# Fitting a minibinder to a DUF4393 protein

A positively charged arginine projected from one strand of the target, a DUF4393 domain-containing protein, beside a stretch rich in leucine, valine and isoleucine. An 84-residue minibinder met this site with helices, a loop and a strand paired with one of the target's. All structures and outcomes here were computed, and none was confirmed by experiment.

Target sequence: MDLNLTLNLPEPVNKVLNPVASAAGETLANIWNGCFTYVNTWSKKQVIKHEHSLLEYKRSIEEKFASIPENHRVEPRLSIVGPAIEASKYYIEEETIREMFSKLITTDMDDRKRNLVHHSFVEILKQMNPTDAKILAEFDNPTTLLRCLITRKSSPNLSLSITDIYLSETFKEYDQSHCISIANLDRLGLISIPTRNLSGVIIDSKEPDAIARFKATKFYSLMVSDCNNPLTDYSDYEIITYKGYLTELAFSFKKICL

Starting binder: SIRDFTEDDKEDLEELKALLREIEDEDDPEVVRVRNELRHFITDLEDKIEEGGRIVNERPGEDDDSVLRRVVQMIRDFIRRFRR

Computed backbone of the complex, before any changes:
């Protein structure tokens, strides 16, 4: 009876740039192999589960590196690419974030763009989810945000505030996760909301297109219905608009990772 | 609380513009960040004072008439701290 429960990894999933031999490609492959050798803490089930996503990730890196003209390929900086590959191990099934890691890694190997790669970008990626990335990708400079103040009958002097509401053609409905994404992008230094950041004072811009978009949501319809229903705790509301801006860090981050 | 802009807000706007000019040429990254945020705030404020927008103060117990003076003082304190 063989109780061999050895963790059997599939063939090395971390070989990079086998068709394109170069010193930079070999260095990248060595970093990749070192980082993914330490996935021996994954169970055999986890390795099998993630195999397809690992192959997609490897292919993405190989394709992006191969697209760099040979005379512009440089050795990856270990201080950036090492932490990036190591951190990416926890995002293998998060395609959006995984692709941002692949762009960051390969951009550090391109001498035309590597000076835009900031050491903080790995930490930024580690603190983002796919919603944050999608919102940032479409974020205009400026973008109009909304706040909704709701008066409650039980607390008429203290409004319920829903802040940093984000709506777009992609995100047509209210979702609290979008509000959290705006707050996170601000905390990460990728957007700036000056009216909030400088003072806690909001300049209500009364932007009609943003207000119309909010009024088209199911959330608005339910809120109005509740405010008009004498049996609910809600009695009134206010809609306030204000602006968010991309920071200089965001322009570099979007160019490199998005 | 929510209020319309007043003539006193125009005085605070002009003071914010003067403070922006004090730091317009600074190269320090922290000053550049604050300057860019201040410039955007002034632009929004100037546009909405002229168009008849509203100002929202969510700090309970604060005098609504002094809201922009709070912003002015915060920027003055920043400049004073930076130049020490």
């Amino acid at each position: 009876m063989d109780l061999n429960l050895t963790l059997n990894l599939p063939e090395p999933v971390n070989k990079v740039l086998n068709p394109v031999a170069s010193a930079a490609g070999e260095t990248l492959a060595n970093i990749w192999n070192g980082c993914f050798t330490y996935v021996n803490t994954w169970s055999k089930k986890q390795v099998i589960k993630h195999e397809h996503s690992l192959l997609e990730y490897k292919r993405s890196i190989e394709e992006k590196f191969a697209s760099i003209p040979e005379n512009h390929r440089v050795e990856p900086r270990l201080s950036i690419v090492g932490p990036a590959i190591e951190a990416s191990k926890y995002y293998i099934e998060e395609e959006t974030i995984r692709e941002m890691f692949s762009k960051l890694i390969t951009t550090d190997m391109d001498d035309r763009k590597r000076n835009l790669v900031h050491h903080s970008f790995v930490e930024i990626l580690k603190q983002m989810n796919p919603t944050d990335a999608k919102i940032l990708a479409e974020f205009d400079n400026p973008t109009t945000l909304l706040r909704c103040l709701i008066t409650r009958k039980s607390s008429p002097n203290l409004s319920l505030s829903i802040t940093d509401i984000y709506l777009s053609e992609t995100f047509k409905e209210y979702d609290q996760s979008h509000c959290i994404s705006i707050a996170n992008l601000d905390r990460l230094g990728l957007i700036s909301i000056p009216t909030r950041n400088l003072s806690g004072v909001i300049i209500d811009s009364k932007e009609p297109d943003a207000i119309a978009r909010f009024k088209a949501t199911k959330f608005y319809s339910l809120m109005v219905s509740d405010c008009n229903n004498p049996l609910t705790d809600y009695s009134d509301y206010e809609i306030i608009t204000y602006k968010g801006y991309l920071t200089e860090l965001a322009f570099s981050f979007k160019k490199i990772c998005l | 609380s929510i209020r319309d802009f007043t003539e006193d807000d125009k005085e605070d706007l002009e003071e914010l513009k003067a403070l922006l000019r004090e730091i317009e040429d600074e190269d320090d990254p922290e000053v550049v960040r604050v300057r860019n945020e201040l410039r955007h705030f002034i632009t929004d404020l100037e546009d909405k004072i002229e168009e008849g927008g509203r100002i929202v103060n969510e700090r309970p117990g604060e005098d609504d008439d002094s809201v922009l003076r709070r912003v002015v003082q915060m920027i003055r304190d920043f400049i004073r701290r930076f130049r020490r």

Each mutant was made from the best design up to that point, the current lead, and compared with it.

## 1. V67P

Binder Val67, in helix 3, rested against target Val201. V67P was predicted to make the binder hold the target better, and was carried forward.

Proline kept that contact, while binder Glu58 gained one with target Gly200. Because proline restricts the backbone, it may have helped position the preceding loop.

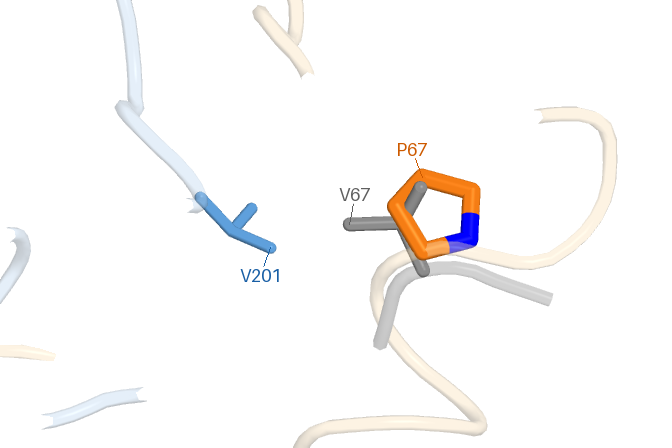
V67P beside target Val201, with the old side chain gray, the new one orange and target residues blue. These views use one predicted model apiece and draw its polar contacts as dashes; some don't hold up in repeat predictions, and the text doesn't count them.

## 2. L38F

Binder Leu38, in helix 2, only grazed target Leu198. In the model, L38F appeared to improve binding, and it joined the lead.

Phenylalanine offers more hydrophobic surface, but it made no lasting contact with the target here, leaving the gain unexplained.

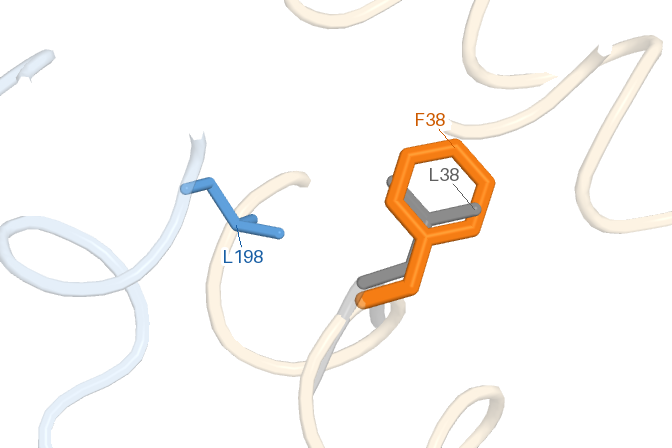
L38F near target Leu198.

## 3. E7D

Binder Glu7 lay in helix 1, away from the target. The predicted effect of E7D was weaker binding, so it was dropped.

Aspartate was also out of reach, yet binder Phe41 lost target Val201 and binder Val71 lost target Leu198. Aspartate favors helices less than glutamate does, which may have shifted the fold.

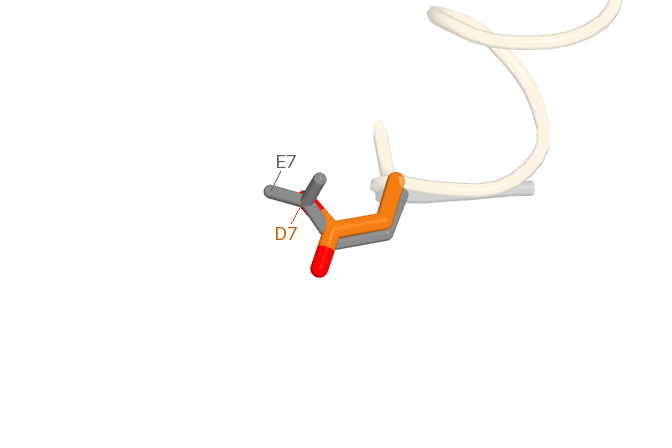
E7D, with no target residue close enough to draw.

## 4. F41L+K48R

In binder helix 2, Phe41 lay across target Pro194, Thr195, Leu198, Val201 and Ile203, while Lys48 touched target Ile203 and Ser205. The mutant was predicted to bind more loosely than the current lead and was set aside.

Leu41 reached only Thr195 and Ile203. Arg48 kept the lysine's contacts but sat near the like charge of target Lys206. Lost hydrophobic coverage or repulsion could have contributed, and this mutant alone could not separate them.

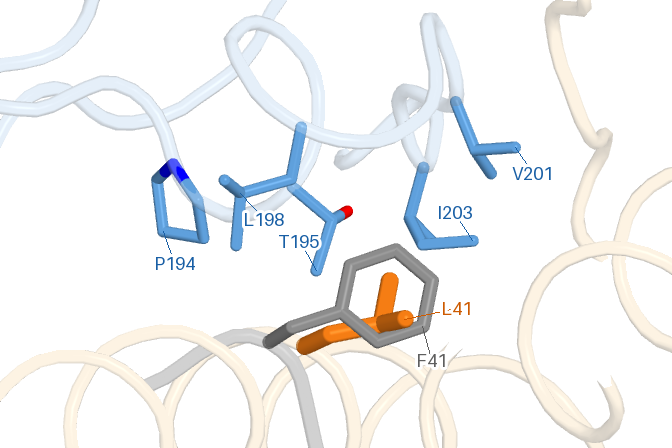
F41L among target Pro194, Thr195, Leu198, Val201 and Ile203.

## 5. R59N

Binder Arg59, in the loop after strand 2, brushed target Ser199 and Gly200. Carrying R59N, the binder underperformed the current lead in predicted binding, and the edit was discarded.

Asparagine formed a hydrogen bond to the Ser199 backbone, and binder Asp44 gained a salt bridge with target Lys243. However, binder Phe41 lost target Val201 and binder Glu58 no longer nestled against Gly200. The new polar bonds apparently did not repay the poorer fit.

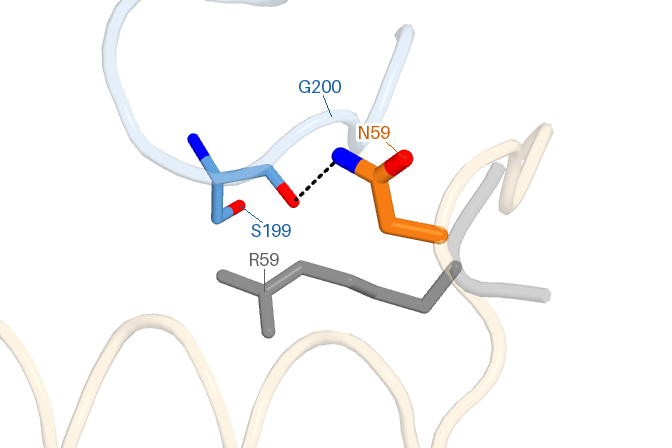
R59N beside target Ser199 and Gly200.

## 6. E58R

Binder Glu58, in the same loop, formed a salt bridge with target Arg147, shared a backbone hydrogen bond with target Gly200 and touched target Ile202. E58R made predicted binding far worse and was rejected.

Arg58 still touched Arg147, but now set positive charge against positive charge. The Gly200 and Ile202 contacts vanished, as did the hydrogen bond from binder Asp44 to target Tyr245. Trading attraction for repulsion probably dislodged the loop.

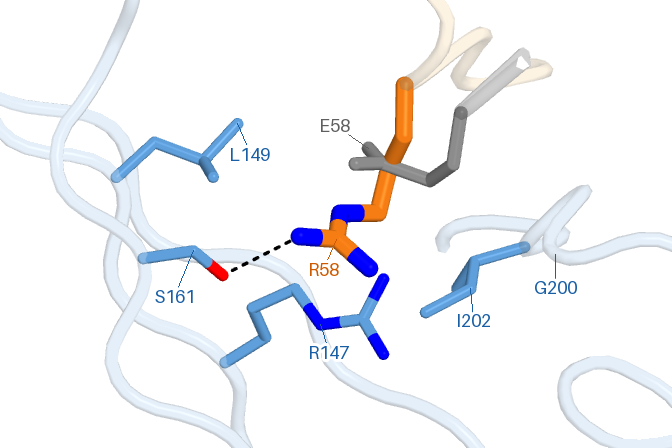
E58R near target Arg147, Gly200 and Ile202.

## 7. R70L

Binder Arg70, in helix 3, hydrogen-bonded to target Ser199, including its backbone. In the model, R70L left the binder worse at binding, so arginine stayed.

Leucine, whose side chain cannot form hydrogen bonds, fell out of regular contact with the target, and binder Phe41 and Glu58 lost some contacts too. The long polar arginine seemed to tether helix 3 to the target's loop.

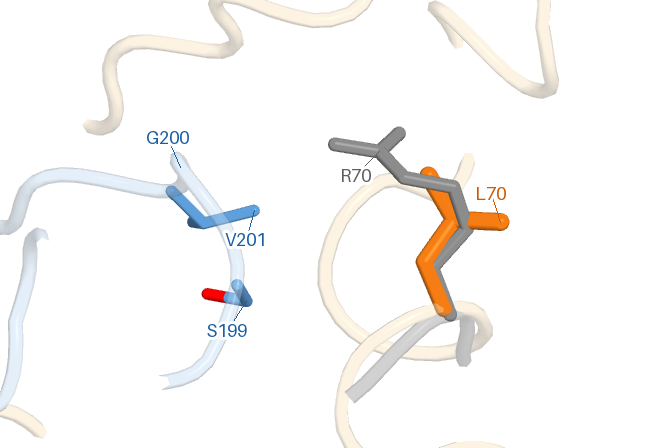
R70L near target Ser199, Gly200 and Val201.

## 8. H40F

Binder His40, in helix 2, leaned on target Tyr245. The computed effect of H40F was much weaker binding, and it was not kept.

Phenylalanine touched more of the target, adding Ser192 and Pro194, but binder Asp44 lost its hydrogen bond to Tyr245. The larger, nonpolar ring may have disturbed a polar arrangement around that tyrosine.

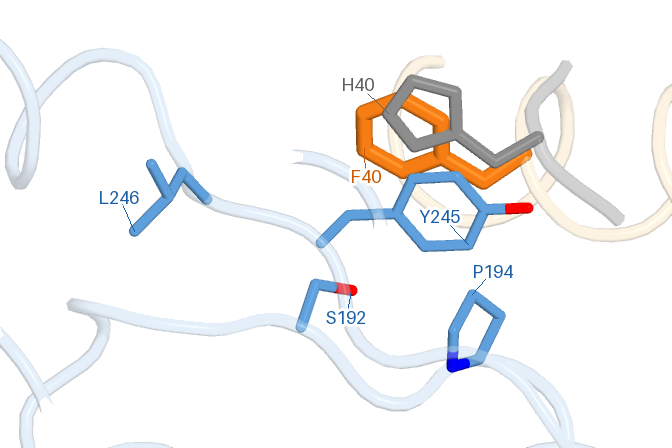
H40F beside target Ser192, Pro194 and Tyr245.

## 9. F41L

Here binder Phe41, which covered the target patch from Pro194 to Ile203, was edited alone. The mutant was predicted to bind far more loosely than the current lead and was dropped.

Leucine retained only target Thr195, and binder Val71 lost target Leu198. Being hydrophobic was apparently insufficient without the ring's breadth. The loss exceeded that of F41L+K48R, suggesting that K48R had partly cushioned it.

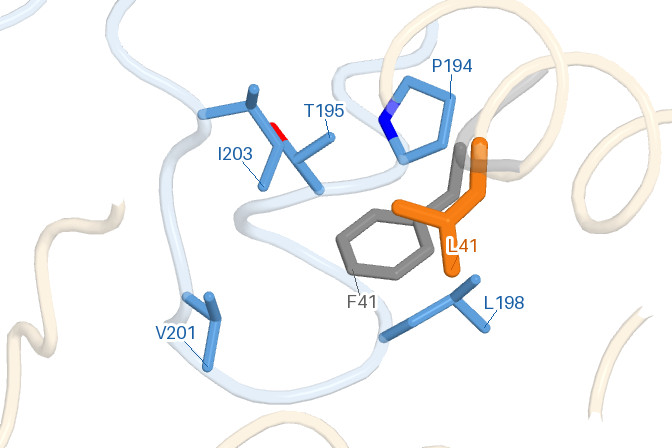
F41L alone, facing target Pro194, Thr195, Leu198, Val201 and Ile203.

## 10. E37N+V56A

Binder Glu37, in helix 2, touched target Pro194 and hydrogen-bonded to target Asn197. Binder Val56, in strand 2, paired its backbone with target Ile202 and laid its side chain against target Ile202 and Ile240. With both edits, the binder fell short of the current lead in predicted binding, and neither was kept.

Asn37 still touched Pro194 but bonded to target Ser192 instead. Ala56 preserved the backbone pairing while losing the side-chain contacts with both isoleucines. Either shortening could have been responsible.

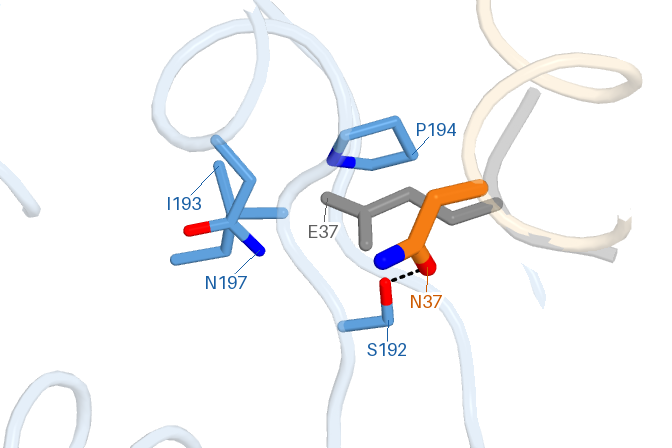
E37N near target Ser192, Pro194 and Asn197.

## 11. H40V

Binder His40, the neighbor of target Tyr245, was next replaced with a small, branched residue. H40V made the modelled binding far worse, and histidine remained.

Valine touched Tyr245 and target Pro194, but the hydrogen bond from binder Asp44 to Tyr245 disappeared again. Larger and smaller nonpolar residues had now shared this result, suggesting that histidine's polarity or particular shape supported the bond.

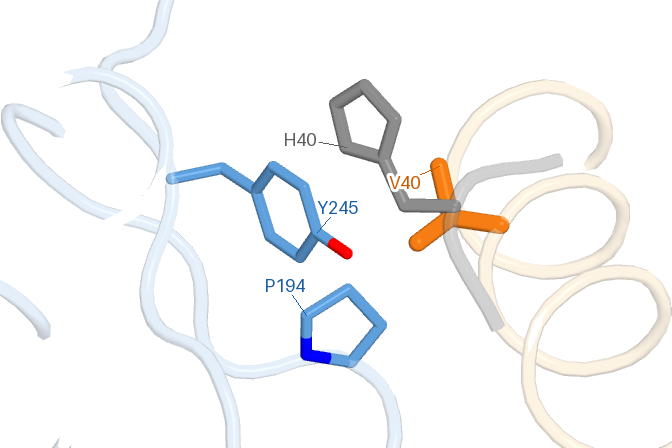
H40V beside target Pro194 and Tyr245.

## 12. E58F

Binder Glu58, salt-bridged to target Arg147, was exchanged for an uncharged aromatic residue. In the model, E58F left the binder much worse at binding, and it was rejected.

Phenylalanine kept the backbone bond to target Gly200 and lay against target Arg147, Leu149 and Ile202, but the salt bridge was gone. Since no like charges clashed this time, the negative charge itself probably mattered.

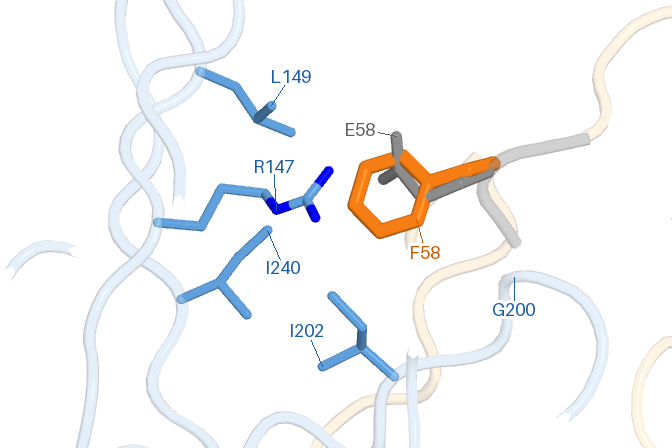
E58F among target Arg147, Leu149, Gly200 and Ile202.

## 13. V34T+K48A

In binder helix 2, Val34 had no persistent target partner, while Lys48 touched target Ile203 and Ser205. The predicted effect of V34T+K48A was stronger binding, and both edits entered the lead.

Thr34 also stayed clear of the target, and Ala48 only skimmed target Ile203 and Asp204. Elsewhere, binder Phe38 settled against target Leu198 and binder Asp44 against target Lys243. Removing a long, positive side chain near the target's lysines may have let the helix seat better, but neither edit was tested alone.

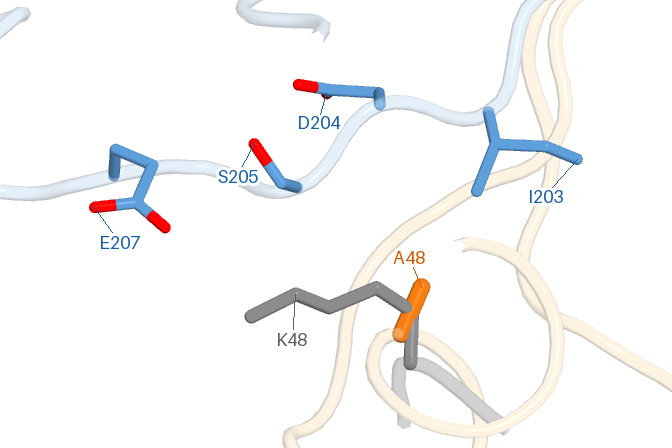
K48A near target Ile203, Asp204, Ser205 and Glu207.

## 14. F41M+L68I

In the new lead, binder Phe41 contacted target Pro194, Leu198, Val201 and Ile203, and binder Leu68, in helix 3, lightly touched Val201. The mutant was expected to bind more loosely than the current lead and was set aside.

Met41 reached target Pro194, Thr195 and Leu198 but missed Val201 and Ile203, while Ile68 drifted out of contact. Binder Phe38 also lost Leu198, and binder Glu58 lost target Gly200. The result fitted a preference for a ring at position 41, although L68I may have contributed.

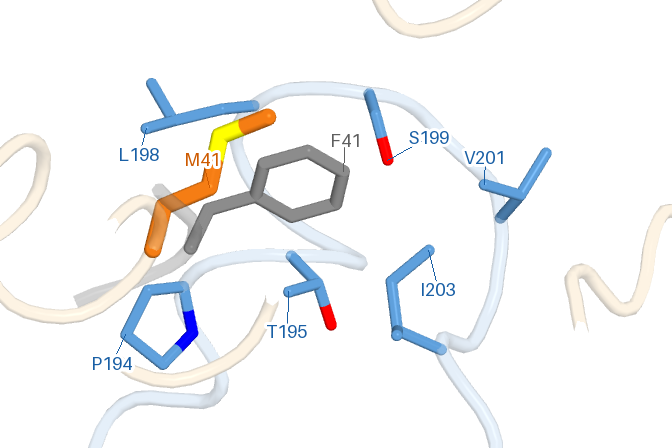
F41M near target Pro194, Thr195, Leu198, Val201 and Ile203.

## 15. E58D

Binder Glu58 still held its salt bridge to target Arg147 and its contacts with target Gly200 and Ile202. Carrying E58D, the binder roughly matched the current lead in predicted binding, so the lead was unchanged.

Aspartate preserved all these interactions despite being shorter. Together with E58R and E58F, this suggested that negative charge mattered more here than exact length.

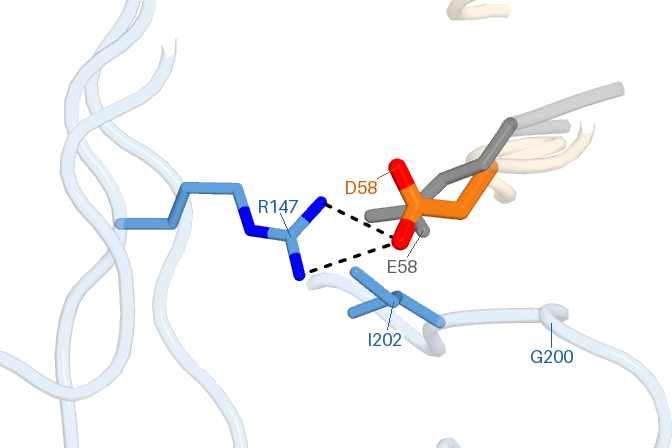
E58D beside target Arg147, Gly200 and Ile202.

## The final design

The best design, mutant 13, carried V34T+L38F+K48A+V67P. It was predicted to bind far better than the starting binder, with a confidently modelled interface.

Final binder: SIRDFTEDDKEDLEELKALLREIEDEDDPEVVRTRNEFRHFITDLEDAIEEGGRIVNERPGEDDDSPLRRVVQMIRDFIRRFRR

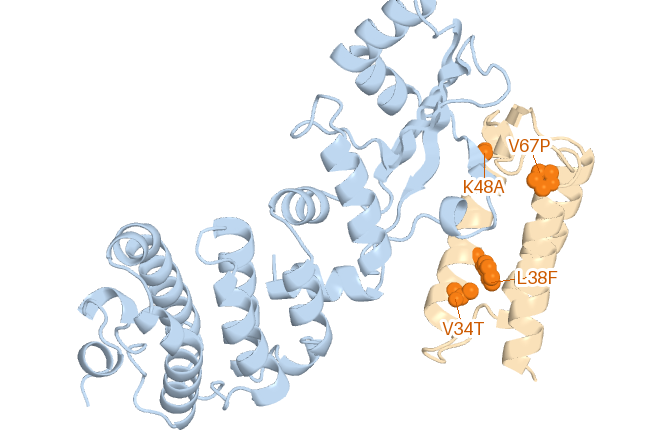
The final complex, with the target pale blue, the binder pale orange and side chains that differ from the start as orange spheres.

## What this target wanted

The predictions favored phenylalanine at binder position 41, spanning target Pro194, Leu198, Val201 and Ile203, with binder Phe38, Leu45, Ile55, Val71 and Met74 adding hydrophobic cover. Binder strand 2 paired with the target through Arg54 and Val56. Arg54 also formed salt bridges with target Asp204 and Glu238, while Val56 met target Ile202 and Ile240.

Around this core, the predictions favored an acid at binder position 58 facing target Arg147, His40 alongside Asp44 at target Tyr245, and arginines at positions 59 and 70 by target Ser199. Proline at 67, and threonine at 34 together with alanine at 48, also helped in the model, probably indirectly.

They disfavored shrinking Phe41, neutralizing or reversing the charge at 58, putting nonpolar residues at 40 or 70, and shortening Glu37 and Val56 together. Even the remote E7D lowered predicted binding, and extra contacts did not compensate when a salt bridge to Arg147 or a hydrogen bond to Tyr245 was lost.